Our target is a bacterial DNA-binding protein of the helix-turn-helix type. The site we are looking at is a leucine-rich patch of helices and loops, bordered by lysines and aspartates.

Here is the target's sequence: MEGLDLLKIGEAIKIRRIKRRIHQTKLAEQLGISQTHLSNAENGRVMLSLKALLKLKRIFDCTLDELVDPENYDELGKKKEKVKRYKLVRCSE

And here is the starting design, a 66-residue minibinder: SYEELKAKYKEKLRAVGDDPEKIAEYVESEGFSEENLQLVNEVLEEEGFEEAASAFAVLVRMLANQ

Backbone model:
């Protein structure tokens, strides 16, 4: 059972909030949490509750996977394809 | 028994429907034993509750962080 990467999740939340020009205090209000709690979540110090993540999903109009596994998705929600760079990666040999 | 507990979960989760927030609240009230997690996963799959299953997968990963 693999855990969650709080730093990557927090970064994804912050990036999406900034791109939508939502102030941290306003987003915290919409989530029903303190600004301090949201700040800690964006910095990877705490994990938001599932309820808060579901609200974020609706606010950002994205999927839960985009929030919890952000490195697998681009800004438009399209799952990134793995690029095999076998011939270009010489250090692996 | 396992079958009696599973029947209880199936009845309750069917009454809630594919509502991830309400399903998570119910499961949290029952506790996060390995048996409860397995039962919920089986019921969500059998009922085809895709939204709830996605949210439940995240909830399980949150527990792994503890």
């Amino acid at each position: 059972m693999e855990g969650l990467d709080l730093l990557k999740i927090g970064e994804a939340i912050k990036i999406r909030r900034i791109k939508r020009r939502i102030h941290q205090t306003k987003l915290a209000e919409q989530l029903g949490i303190s600004q301090t709690h949201l700040s800690n979540a964006e910095n990877g110090r705490v994990m938001l509750s599932l309820k808060a993540l579901l609200k974020l999903k609706r606010i950002f109009d994205c999927t839960l996977d985009e929030l919890v596994d952000p490195e697998n998705y681009d800004e438009l929600g399209k799952k990134k394809e793995k690029v095999k760079r076998y011939k270009l990666v010489r250090c692996s040999e | 028994s396992y079958e009696e507990l599973k029947a209880k979960y199936k009845e309750k989760l069917r009454a809630v429907g594919d509502d991830p927030e309400k399903i998570a609240e119910y499961v949290e009230s029952e506790g996060f034993s390995e048996e409860n997690l397995q039962l919920v996963n089986e019921v969500l799959e059998e009922e085809g509750f895709e939204e709830a299953a996605s949210a439940f997968a995240v909830l399980v990963r949150m527990l792994a962080n503890q």

Every structure and binding effect you will meet is computed rather than measured.

At the outset, most contacts come from the binder's fourth helix. Its Ala55, Val58 and Met62 gather around target Leu50, while its Glu51 and Arg61 form salt bridges with target Lys57 and Asp69.

We begin with Y26F and R61W, and the variant ranks far worse. Binder Tyr26 has no steady target contact, whereas Arg61 lies against target Leu4 and pairs with Asp69. Tryptophan cannot make that salt bridge, but the variant has no reliable pose, and either substitution could be responsible.

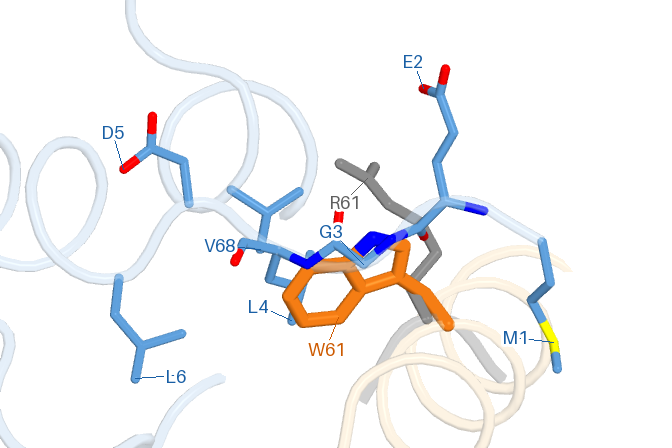
R61W overlaid on the earlier pose, with the old side chain gray, the new one orange, and target residues including Leu4 and Leu6 blue. Each close-up shows one of several predicted models, with close polar atoms joined by dashes; the description keeps to bonds found in a majority of the models.

Back on the starting design, M62V is expected to reduce affinity sharply. Binder Met62 reaches target Leu4, Met47, Leu50 and Leu53. With valine no convincing complex emerges, probably because a short, branched side chain cannot span that patch.

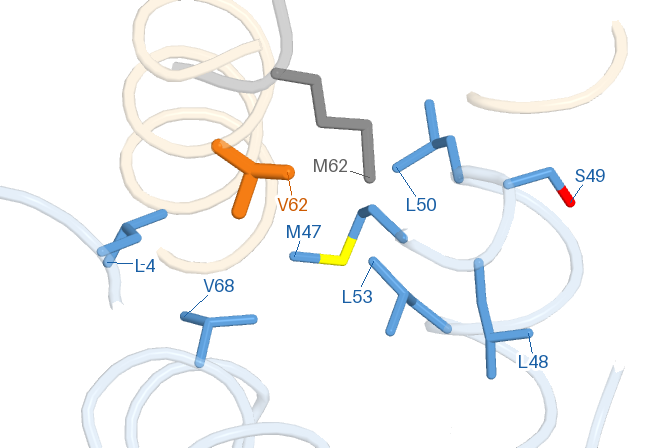
M62V beside target Leu4, Met47, Leu50 and Leu53.

The next step pairs S54A with R61W, and the predicted effect is strongly negative. Binder Ser54 only grazes target Leu64, and Arg61 again gives up the charge that pairs with target Asp69. The pose is uncertain, and we cannot divide the blame.

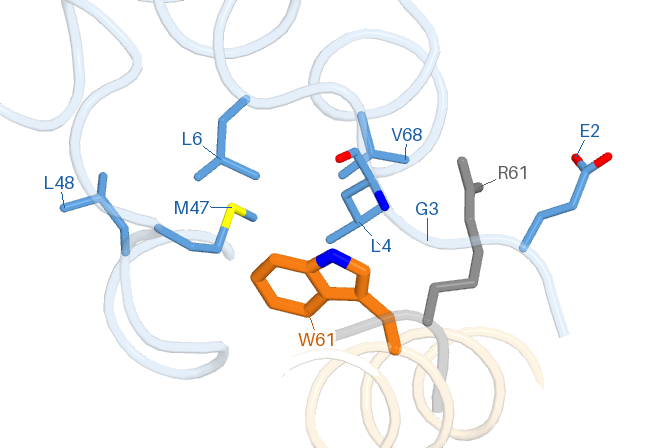
R61W overlaid on the earlier pose, near target Leu4, Leu6 and Met47.

P20S, on its own, is far inferior by the score. Pro20, in the binder's second helix, rests on target Leu54. Serine leaves the binder without a clear placement, perhaps for want of the ring's nonpolar surface or its rigidity.

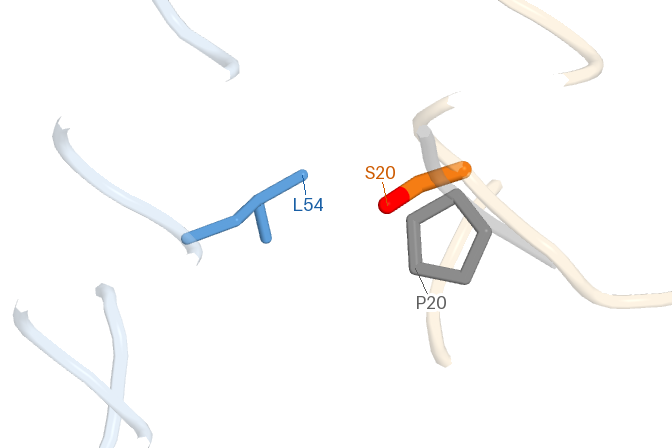
P20S overlaid on the earlier pose, beside target Leu54.

With S54A and V58I, the design ranks worse. Binder Val58 sits among target Leu50, Leu64 and Val68, where isoleucine may be too bulky. But there is no dependable pose to check, and losing the binder's Ser54 hydroxyl may matter too.

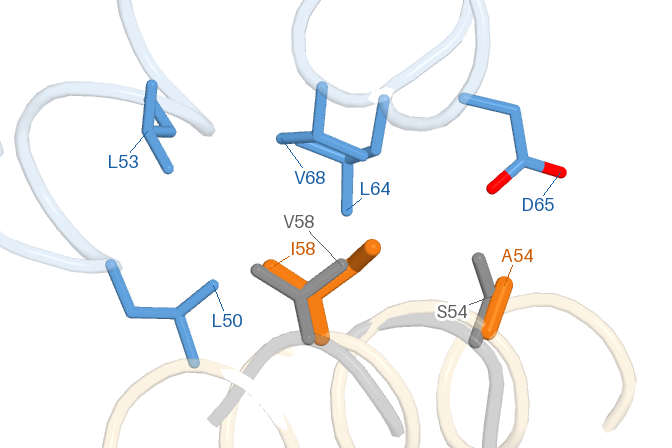
V58I and S54A near target Leu50, Leu64 and Val68.

Now take Y2F and Y9Q, whose predicted effect is positive. Both lie in the binder's first helix, and neither touches the target steadily, before or after. Elsewhere, binder Glu21 stops leaning on target Lys51. The contacts do not explain the gain, but both substitutions carry forward in the best design so far.

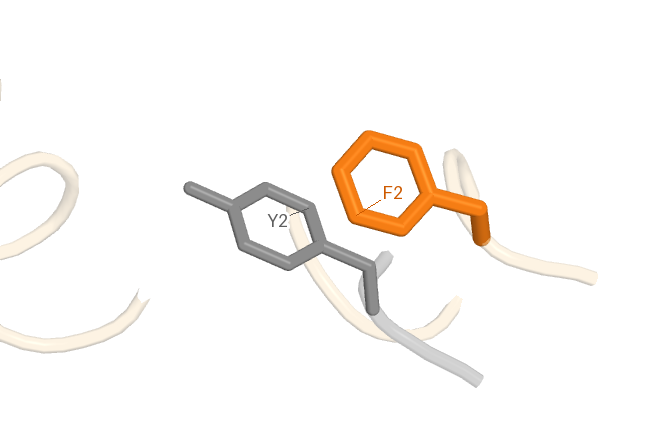
Y2F, with no target residue close enough to draw.

On that background, R61K with N65Q is expected to reduce affinity greatly. Binder Arg61 here hydrogen-bonds to the backbone of target Glu2, and binder Asn65 to that of target Leu4. The replacements keep charge and polarity, yet yield no trustworthy pose, which suggests that reach and geometry matter at one or both positions.

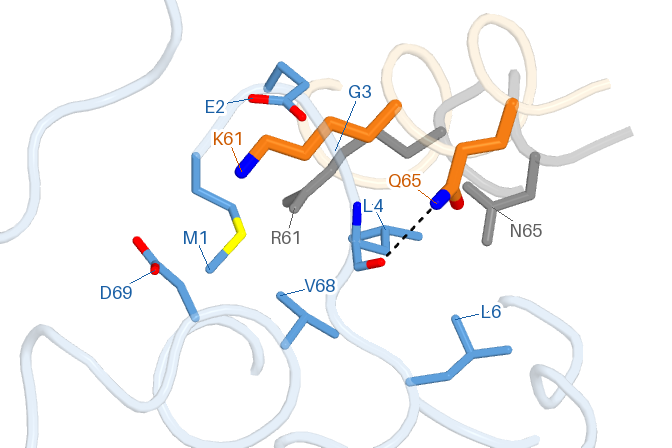
R61K and N65Q near target Glu2, Leu4 and Asp69.

V58W with R61N ranks far worse. The first puts a large ring where valine fits among target Leu50, Leu64 and Val68, and the second removes the charge facing target Asp69. Either could explain why the complex becomes uncertain.

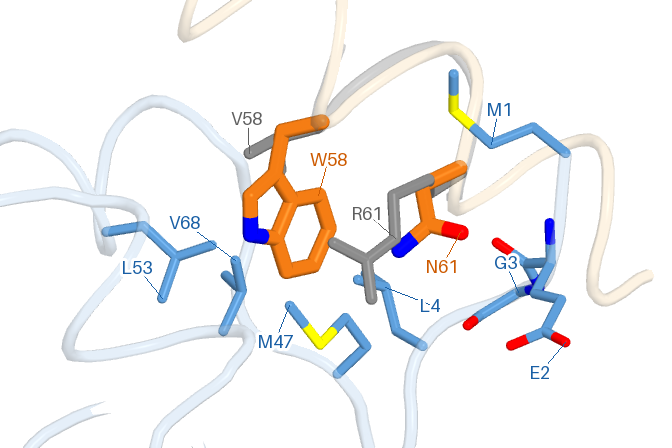
V58W and R61N overlaid on the earlier pose, near target Leu4, Leu53 and Val68.

For E51M and A55V, the predicted effect is heavily negative. Methionine cannot replace binder Glu51's salt bridge to target Lys57, and valine may crowd target Leu50 where alanine fits. Without a reliable pose, both remain inferences.

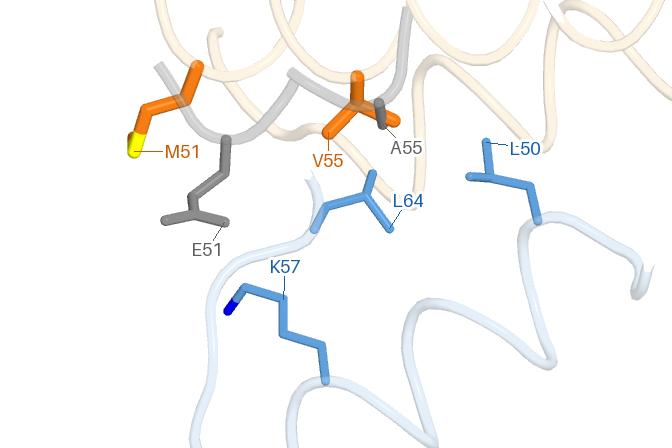
A55V and E51M beside target Leu50, Lys57 and Leu64.

Next come S54V and A64N, far inferior by the score. Binder Ser54 brushes target Leu64 and Asp65, and binder Ala64 skims the target's first three residues. The variant finds no clear placement, so these lightly touching positions may have little room to spare.

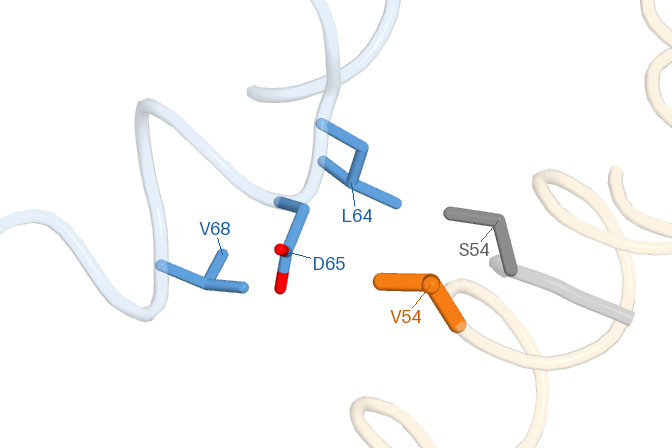
S54V beside target Leu64, Asp65 and Val68.

E21R with V58A is expected to reduce affinity substantially. Binder Glu21, now against target Leu54, reverses its charge, while binder Val58 loses the methyl groups that meet the hydrophobic patch. Lost packing is a plausible cause, though the uncertain pose cannot confirm it.

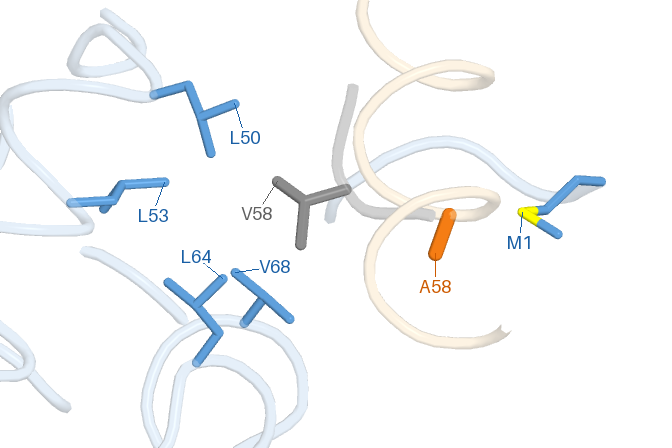
V58A overlaid on the earlier pose, near target Leu50, Leu64 and Val68.

Combine A24L with R61N, and the design ranks far worse. Binder Ala24 only just reaches target Leu50, so leucine may not fit, and asparagine is probably too short to reproduce arginine's contacts with target Glu2 and Asp69. No convincing complex results.

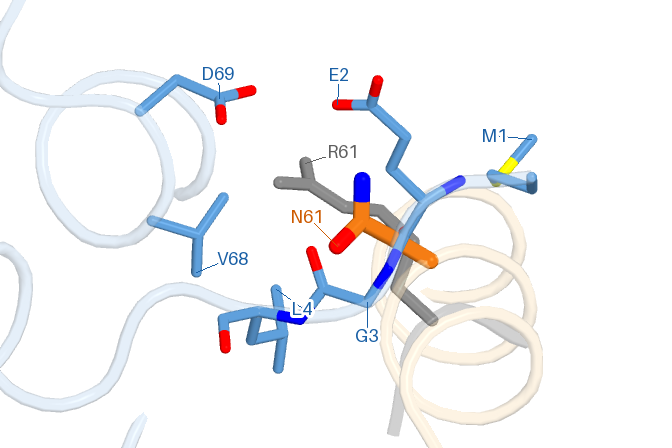
R61N overlaid on the earlier pose, near target Glu2, Leu4 and Asp69.

E51W and A64L together have a strongly negative predicted effect. The binder loses its acidic partner for target Lys57 and gains bulk beside the target's N-terminus. The pose is unreliable, and neither change is isolated.

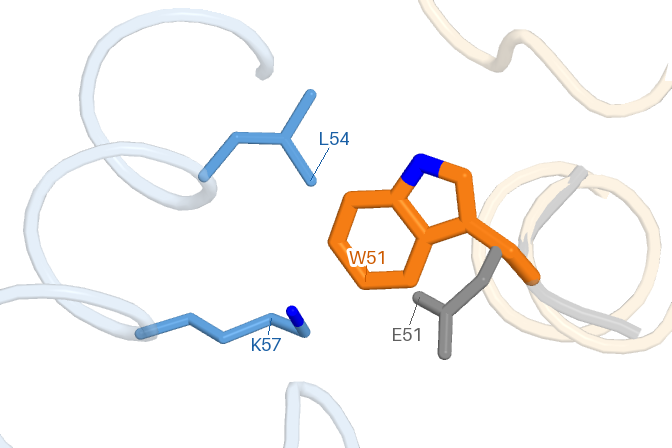
E51W overlaid on the earlier pose, beside target Leu54 and Lys57.

The next step is R61W alone, and it is expected to enhance affinity. Arginine's bonds to target Glu2 and Asp69 give way to a broad ring lying against target Gly3, Leu4, Leu6 and Met47. The pose shifts, and binder Phe2 now meets target Leu4, Asp65 and Val68. Meanwhile, binder Pro20, Val58 and Val60 let go of target Leu54, Leu50 and Met1, respectively.

Burying nonpolar surface seems to repay the lost salt bridge. So why do the earlier tryptophan variants fare badly? Their companion substitutions may be harmful, or the binder's Trp61 may need Phe2, which they lack. We cannot tell which. This becomes the best design so far.

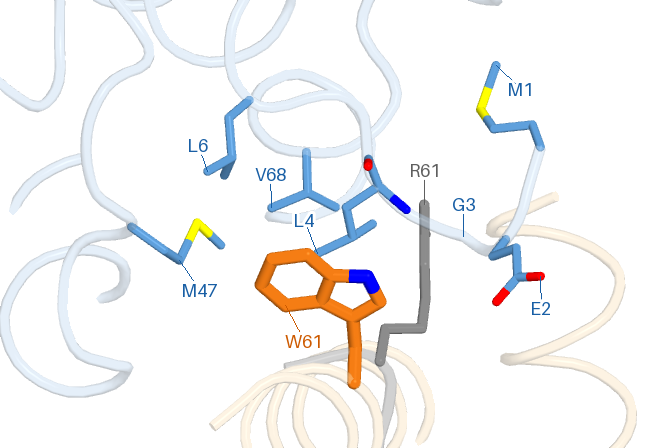
R61W among target Gly3, Leu4, Leu6 and Met47.

Adding A7S and L37S gives a design that is superior by the score. These positions, in the binder's first and third helices, make no steady target contact in either form, so the interface offers no explanation. Both serines are kept.

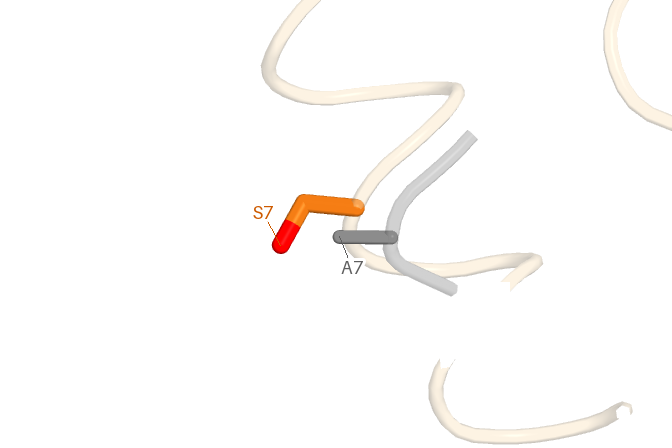
A7S, with no target residue near enough to draw.

L39M with M62W ranks worse. At binder position 39, methionine touches the same target residues as leucine: Leu50, Lys51 and Leu54. Binder Trp62 keeps methionine's contacts with target Met47 and Ser49 and adds Leu48, while binder Val58 regains target Leu50. More contact, then, need not mean a better fit.

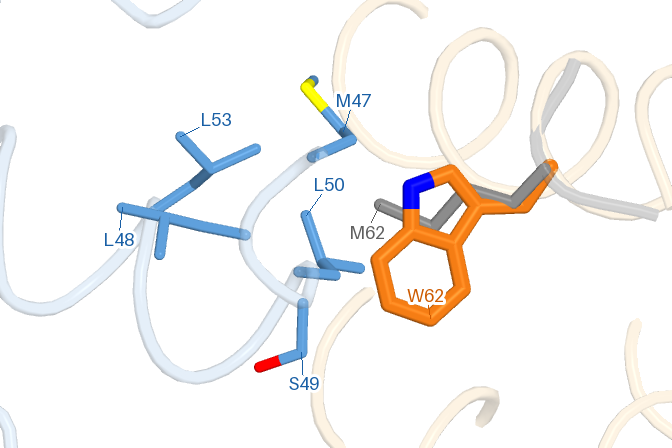
M62W beside target Met47, Leu48 and Ser49.

For F2E and E47D, the predicted effect is strongly negative. Binder Phe2 nestles against target Leu4, Asp65, Val68 and Asp69, with a backbone hydrogen bond to target Gly3. Glutamate holds none of these, and the two aspartates may repel it. Binder Asp47 preserves the salt bridge to target Lys57, so position 2 is the likelier cause, though it is not tested alone.

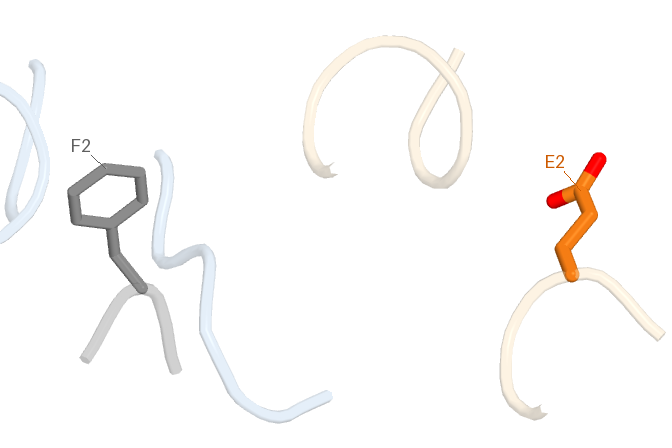
F2E with the old binder overlaid on the new pose, and no target residue close enough to draw.

M62Y by itself is expected to reduce affinity. Where methionine touches target Met47 and Ser49, tyrosine contacts both, adds Leu48 and hydrogen-bonds to the backbone of all three. Those gains do not explain the loss; perhaps a flexible chain suits this loop better than a rigid ring.

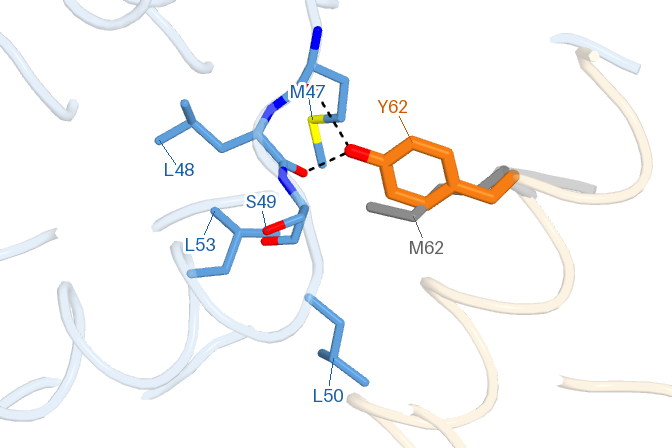
M62Y beside target Met47, Leu48 and Ser49.

E51L with V58I ranks far worse. Binder Glu51 now lies along target Lys57, Thr63 and Leu64, pairing with the lysine and hydrogen-bonding to the Leu64 backbone. Leucine can make neither bond, and isoleucine adds bulk against target Val68. Either may contribute to the loss of a reliable pose.

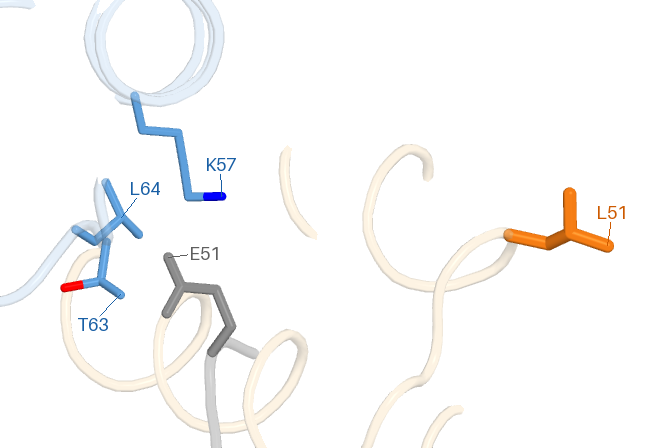
E51L overlaid on the earlier pose, near target Lys57, Thr63 and Leu64.

The overall best design therefore carries Y2F, A7S, Y9Q, L37S and R61W. It ranks far better than the start, and its interface is predicted with confidence.

Here is its sequence: SFEELKSKQKEKLRAVGDDPEKIAEYVESEGFSEENSQLVNEVLEEEGFEEAASAFAVLVWMLANQ

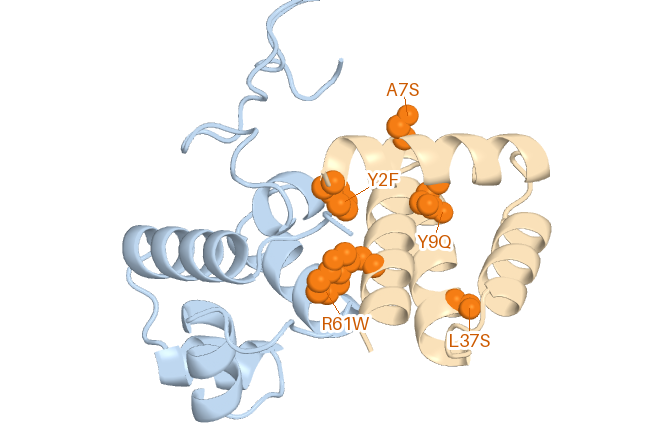
The whole final complex, with the target pale blue, the binder pale orange and side chains that differ from the start as orange spheres.

So what does this target want? The predictions favor aromatic side chains around target Leu4, with phenylalanine at binder position 2 and, alongside it, tryptophan at 61. They favor a flexible methionine at binder position 62, over valine or tyrosine. The preferred design also covers target Leu50, Leu54 and Val68 with modest nonpolar side chains, the binder's Leu39, Val43, Ala55, Val58 and Leu59. Around the rim, binder Glu47 and Glu51 pair with target Lys57, and binder Ser54 hydrogen-bonds to target Asp65.

The predictions argue against an acid at binder position 2, a nonpolar residue at 51, and resizing Val58, although that evidence comes from paired substitutions. They also caution against enlarging a side chain just to add contacts, since at binder position 62 the variants that touch more of the target rank worse.